Interviewer: The target is an Rv3235 family protein from Arcanobacterium phocae: MKAQQPIDFDDDDRFALDRPLPADIVPATTFSARIVGQAIEVLHGHRPVRQLQSWLASGVYRALVSRAGLNQRLHGPAPQTSRPVIRRIHVNHPRRRIAEVSVVVHDGFRIRAVALRLEIHRNHWIVTALEIA

The starting binder is a nanobody: QVQLQESGGGLVQAGGSLRLTCALSERIDNRGALGWFRQPPGKEREFVASLNVFDDSTHYTDSVKGRFTISRDNAENTLYLQMNSLKTEDTAVYYCAAIGADSDVDDWDSAYWGQGTQVTVSS

The predicted pose of the binder on its target:
């Protein structure tokens, strides 16, 4: 009886995901632009992957480490060109605290499509899925 | 729909400075690109400066490079154009513009526009 307080059901995942965004949260578009630009720099060998670790779910981080390592082994660092340029971002919120994001970016060589899933953890956005075409 | 309102225009002598202000009715950090254009007397509207909201990169038409600076203040939802070393050729109606995040950052045909503010540079 005392181990099951009414507050416990307020922590249910369905209700937690629809709580309002934190008042001072950076917009999903701003966060996504930063992450995508930096992730492309990582893949090009121009940014240490560890600089992204605190913003990525562990599986996403490990996948990015693996892909960056493979690129380095196959091609070495990309030639230094202009920084990645974000062209547009579309955000959809299936729940208030979940964002599904599509990004179009020019990586210095070609246009790339990136898909992200973002979740709020401890008042910050965390990338829980990342696909770079 | 975002609304834009320019202010800060006026009469200034050549060599002088003005700072134009553009107030947005919605959060400026939810846009994709911001820009300033001008229409000199008897001429078509021409590009002056732009700011990519995603990465803060800026671009300027050649005739204003080194003299004009585009910037923004997210807390005030405001875009600025600092104009230094003004020349009589800078005389124009100045317009601010904003592109939504889900449109291409160069797609000024999709932009929302202000009503314009007159800048007159006398010799």
């Amino acid at each position: 009886m005392k181990a099951q307080q009414p507050i416990d059901f307020d922590d249910d995942d369905r209700f937690a995901l629809d709580r309002p965004l934190p008042a001072d949260i950076v917009p999903a578009t701003t966060f996504s632009a930063r992450i995508v630009g930096q992730a492309i720099e990582v893949l090009h060998g121009h940014r240490p992957v560890r600089q992204l670790q605190s913003w990525l779910a562990s599986g996403v981080y490990r996948a990015l480490v693996s892909r960056a390592g493979l690129n380095q082994r196959l091609h070495g660092p990309a030639p230094q060109t202009s920084r990645p340029v974000i062209r547009r971002i579309h955000v959809n919120h299936p729940r208030r605290r979940i964002a599904e994001v599509s990004v179009v970016v020019h990586d210095g060589f070609r246009i790339r499509a990136v898909a992200l899933r973002l979740e709020i953890h401890r008042n910050h956005w965390i990338v829980t899925a990342l696909e770079i075409a | 729909q975002v609304q834009l309102q320019e202010s800060g225009g006026g009469l200034v002598q050549a060599g002088g400075s003005l700072r134009l202000t553009c107030a947005l009715s919605e959060r400026i950090d939810n846009r994709g690109a911001l820009g300033w254009f001008r229409q000199p007397p008897g001429k078509e509207r021409e590009f002056v400066a732009s700011l990519n909201v995603f990465d803060d990169s800026t671009h300027y038409t050649d005739s204003v490079k080194g003299r004009f600076t585009i910037s923004r203040d997210n807390a005030e939802n405001t875009l600025y154009l600092q104009m230094n070393s003004l020349k009589t050729e800078d005389t124009a109606v100045y317009y601010c513009a904003a592109i939504g995040a889900d449109s291409d950052v160069d797609d000024w045909d999709s932009a929302y526009w202000g009503q314009g503010t007159q800048v007159t540079v006398s010799s």

Where do they meet?

Designer: Mainly along the target strand from Val85 to His90. The binder's CDR3 pairs with it backbone to backbone, Ala101 and Asp102 with target Ile89, and Val105 with target Arg87. That arginine also forms salt bridges with binder Asp104 and Asp106. In CDR2, Asn52 hydrogen-bonds to the backbone of target Ile86, and Phe54 lies against the strand and a nearby helix. In CDR1, Asp29 rests on target Pro27.

Numbering runs sequentially along each chain, without an antibody scheme. All structures and binding changes here are computed predictions, not observations.

Interviewer: Could p.Phe54Ile with p.Asp102Met boost the binder's affinity?

Designer: No, predicted binding falls sharply. Phe54 contacts target Ala33, Ile86, Arg88 and Ile89, while Asp102 leans on target His90 besides pairing with the strand. The mutant has no reliable modelled placement, so its contacts are unknown and neither swap can be singled out. The starting design remains our template, the best design so far.

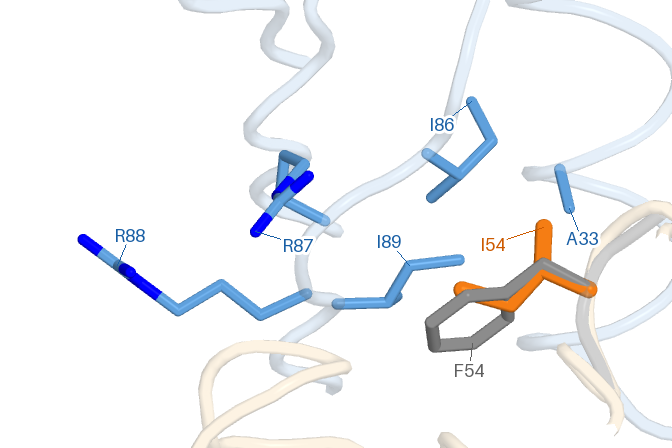
The p.Phe54Ile swap is overlaid on the earlier pose, with the old side chain gray, the new one orange, and target Ala33 and Ile86 to Ile89 blue. These views use one predicted model apiece and draw its polar contacts as dashes; the description keeps to bonds found in a majority of the models.

Interviewer: Can I order p.Arg27Lys with p.Ala101Ile without worrying about losing binding?

Designer: No, binding is expected to drop steeply. In CDR1, Arg27 only grazes target Pro27, whereas Ala101 bonds to the backbone of target Ile89. A bulky, branched side chain might disturb that pairing, but this is an inference: the swaps come together, and the mutant's position on the target is uncertain.

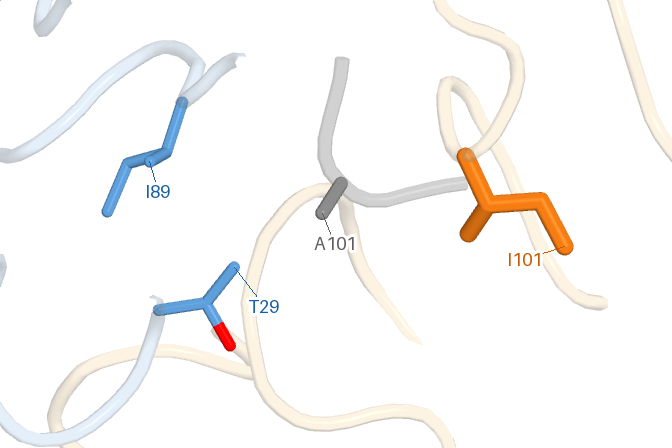
The p.Ala101Ile swap is overlaid on the earlier pose beside target Thr29 and Ile89.

Interviewer: Does p.Asp55Gln improve complementarity at the interface?

Designer: Yes, predicted binding improves. Asp55, in CDR2, hardly reaches target Pro84 and Val85. Glutamine hydrogen-bonds to the target backbone at Pro84 and Ile86 and nestles against Val85 and Ile86. It is longer, neutral and able to donate hydrogen bonds, which plausibly suits exposed backbone. Although binder Asp102 loses its backbone bond to target Ile89, this mutant becomes the template.

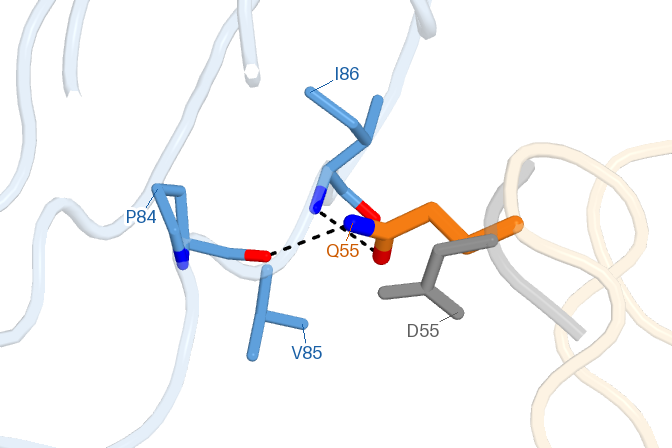
The p.Asp55Gln swap is shown with target Pro84, Val85 and Ile86.

Interviewer: How does p.Phe54Ile with p.Asp106His stack up against the new template?

Designer: Behind it in predicted binding. Ile54 touches target Ile86, Arg88 and Ile89, as phenylalanine does. His106 trades the salt bridge to target Arg87 for a hydrogen bond and packing. Elsewhere, binder Asp102 gains a backbone hydrogen bond to target Arg88 and binder Asp104 settles against Arg87, but Ala101 loses its pairing with the strand. The gains apparently fail to cover the losses.

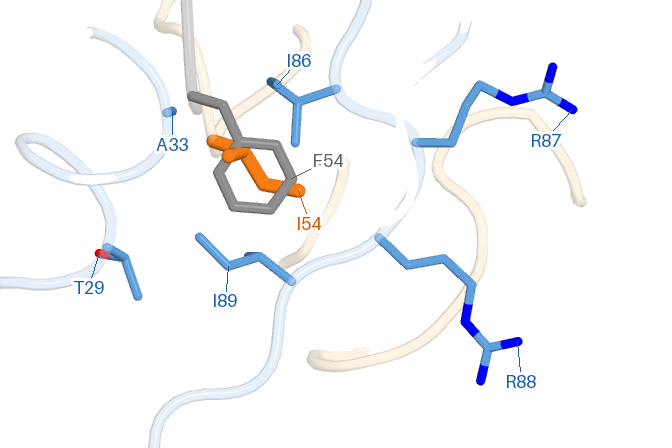
The p.Phe54Ile swap is shown with target Thr29, Ala33 and Ile86 to Ile89.

Interviewer: Could p.Asp109Glu strengthen binding?

Designer: No, predicted binding stays about level. This CDR3 position makes no lasting contact with the target as either residue, so a longer acid presumably has nothing to reach. The template keeps Asp109.

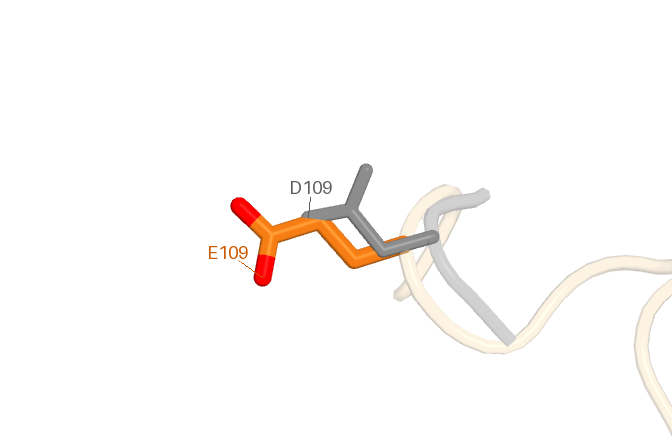
The p.Asp109Glu swap is shown with no target residue close enough to draw.

Interviewer: Is it safe for binding to order p.Ala101Val with p.Asp102Glu?

Designer: No, a large loss is predicted. Val101 keeps the backbone bond to target Ile89 and adds contact with target Thr29. Glu102 still lies against target His90 and now hydrogen-bonds to it. These contacts don't explain the loss, and they show that a busier interface need not be a better one.

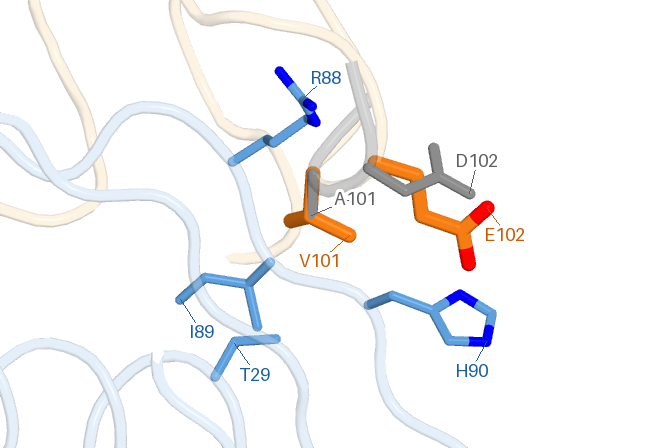
The p.Ala101Val and p.Asp102Glu swaps are shown with target Thr29, Arg88, Ile89 and His90.

Interviewer: Does p.Asp102Asn make for a better fit?

Designer: No, modelled binding worsens. Aspartate rests against target His90, while asparagine only brushes target Arg88, Ile89 and His90. The side chains are nearly the same size, so the negative charge probably helps seat the loop beside this arginine-rich strand.

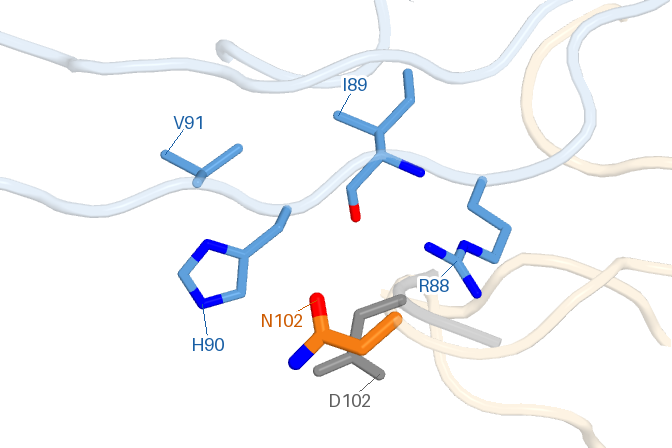
The p.Asp102Asn swap is shown with target Arg88, Ile89, His90 and Val91.

Interviewer: How does p.Gln55Arg with p.Asp104Glu compare with the template?

Designer: Far behind it, by prediction. The template has Gln55 bonded to the target backbone and Asp104 bridged to target Arg87, but the mutant yields no dependable bound structure. Arginine brings positive charge toward an already basic strand, and glutamate moves the acid outward. Either could be responsible.

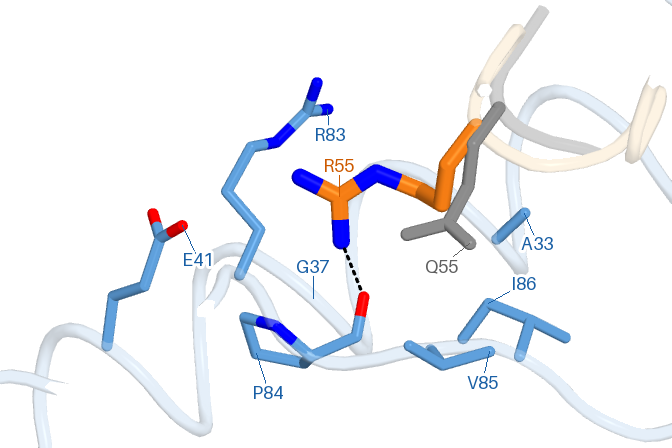
The p.Gln55Arg swap is shown with target Ala33, Gly37, Glu41 and Arg83 to Ile86.

Interviewer: Could p.Phe54Ile alone raise affinity?

Designer: No, computed binding is much weaker. Isoleucine still meets target Ile86, Arg88 and Ile89, and binder Asp104 gains packing against target Arg87. However, binder Ala101 loses its bond to Ile89, and Asp102 comes away from target His90. The flat aromatic ring may hold the binder at an angle that lets CDR3 pair with the strand. The loss is milder when p.Asp106His accompanies this swap, so that earlier mutant is no evidence against the histidine.

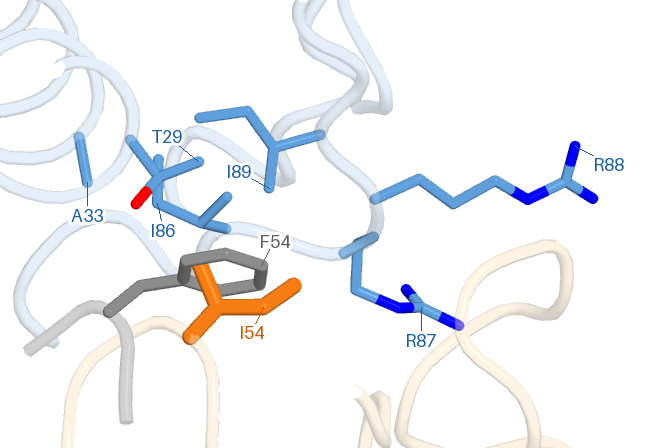
The p.Phe54Ile swap is shown among target Thr29, Ala33 and Ile86 to Ile89.

Interviewer: Can I order p.Gln55Tyr with p.Asp104Tyr and expect to keep binding?

Designer: No, the prediction is a severe drop. The swaps remove the amide that bonds to target Pro84 and Ile86, along with an acid that pairs with target Arg87. Large rings may fit these polar spots poorly, but without a trustworthy model of the complex, I can't describe new contacts or divide the blame.

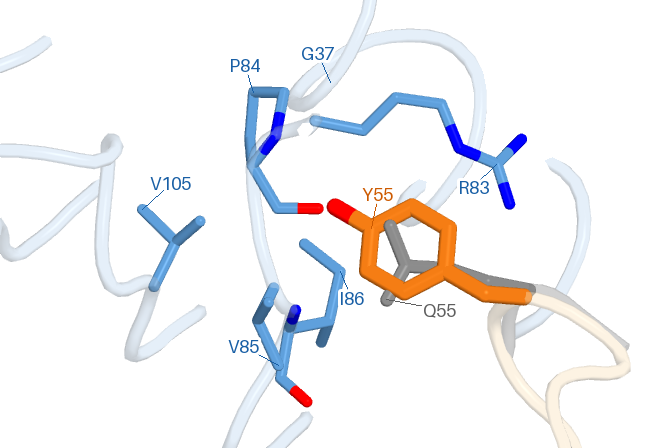
The p.Gln55Tyr swap is shown with the target's Gly37, Arg83 to Ile86, and Val105.

Interviewer: Does p.Val105Ile with p.Asp106Leu improve complementarity?

Designer: No, predicted binding worsens. Ile105 preserves valine's backbone bond and packing with target Arg87. Leu106 lies against that arginine but cannot form the salt bridge, and binder Asp102 gains a backbone hydrogen bond to target Arg88. The missing charge is a reasonable suspect, though extra bulk at 105 could also contribute.

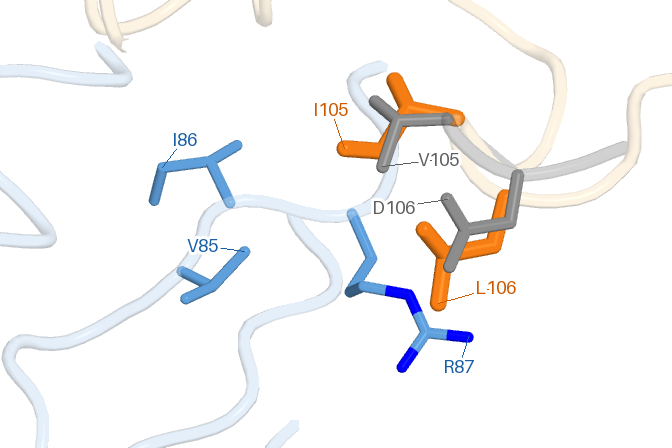
The p.Val105Ile and p.Asp106Leu swaps are shown with target Val85, Ile86 and Arg87.

Interviewer: Where does the p.Asp104Ser mutant stand against the template?

Designer: Far behind in predicted binding. The salt bridge to target Arg87 disappears, and serine merely skims Arg87 and Arg88. Because this swap comes alone, it suggests that being small and polar is insufficient here and that the carboxylate matters.

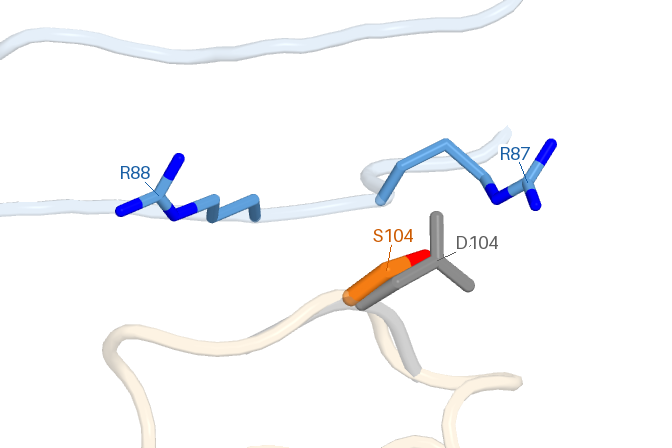
The p.Asp104Ser swap is shown with target Arg87 and Arg88.

Interviewer: Could p.Arg31Phe with p.Ser103Ile boost affinity?

Designer: Yes, binding is predicted to improve. Position 31, in CDR1, has no persistent target contact before or after. Position 103, in CDR3, only grazes target Arg87 and Arg88 either way. The contacts leave the gain unexplained, and neither swap can claim it alone. Both join Gln55 in the template.

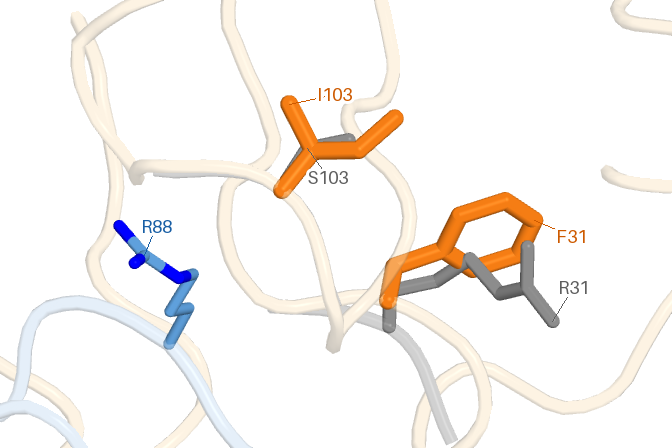
The p.Ser103Ile and p.Arg31Phe swaps are shown with target Arg88.

Interviewer: Can I order p.Asp102Gly with p.Asp106Gly without sacrificing binding?

Designer: No, binding is expected to drop. In this template, Asp102 pairs with the backbone of target Ile89 and touches His90, while Asp106 bridges to target Arg87. Gly102 makes only glancing contact with Arg88 and Ile89, and Gly106 has no stable partner. Lost charge and a floppier loop could both play a part.

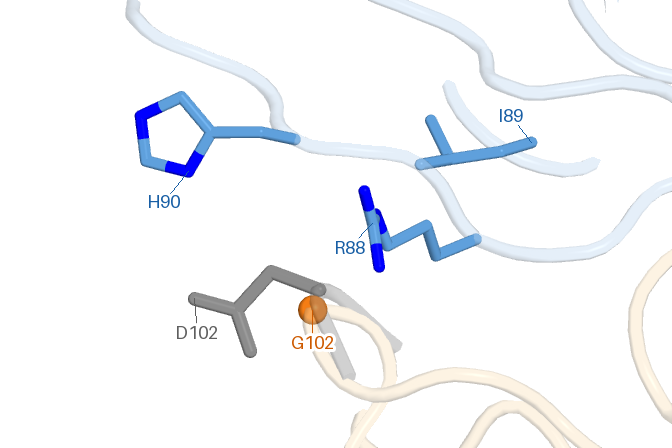
The p.Asp102Gly swap is shown with target Arg88, Ile89 and His90.

Interviewer: Does p.Asp104Val suit the interface better?

Designer: No, modelled binding worsens greatly. Valine gives up the salt bridge and scarcely meets target Arg87. Binder Asp102 gains a backbone hydrogen bond to target Arg88, apparently too little to compensate. Polar serine and nonpolar valine both fare badly, which points to the charge they lack.

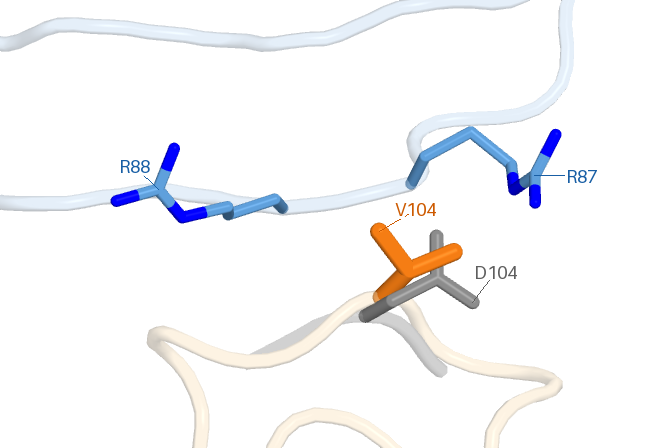
The p.Asp104Val swap is shown with target Arg87 and Arg88.

Interviewer: Which design comes out best overall?

Designer: The one carrying p.Arg31Phe, p.Asp55Gln and p.Ser103Ile. Its predicted binding is far better than the starting design's, and its interface is modelled with confidence. Its sequence is: QVQLQESGGGLVQAGGSLRLTCALSERIDNFGALGWFRQPPGKEREFVASLNVFQDSTHYTDSVKGRFTISRDNAENTLYLQMNSLKTEDTAVYYCAAIGADIDVDDWDSAYWGQGTQVTVSS

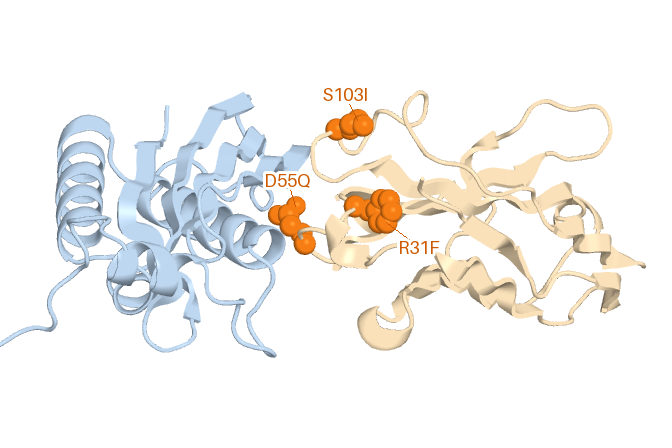
The final complex is shown with the target pale blue, the binder pale orange, and side chains that differ from the start as orange spheres.

Interviewer: So what does this target want from a binder?

Designer: The predictions favor a CDR3 that pairs with the target strand through the backbones of Ala101, Asp102 and Val105, and offers acids to target Arg87. The case is strongest for Asp104, since Asp106 is never changed alone. Aspartate is also preferred at 102, beside target His90. In CDR2, alongside the unchanged Asn52, they favor an aromatic ring at 54 and glutamine's long, neutral amide at 55, reaching the target backbone at Pro84 and Ile86. Binder Phe31 and Ile103 are favored together, for unclear reasons.

They argue against neutralizing binder position 102 or 104, against isoleucine at 54 and, more tentatively because those swaps come in pairs, against branched side chains at 101 or arginine or tyrosine at 55.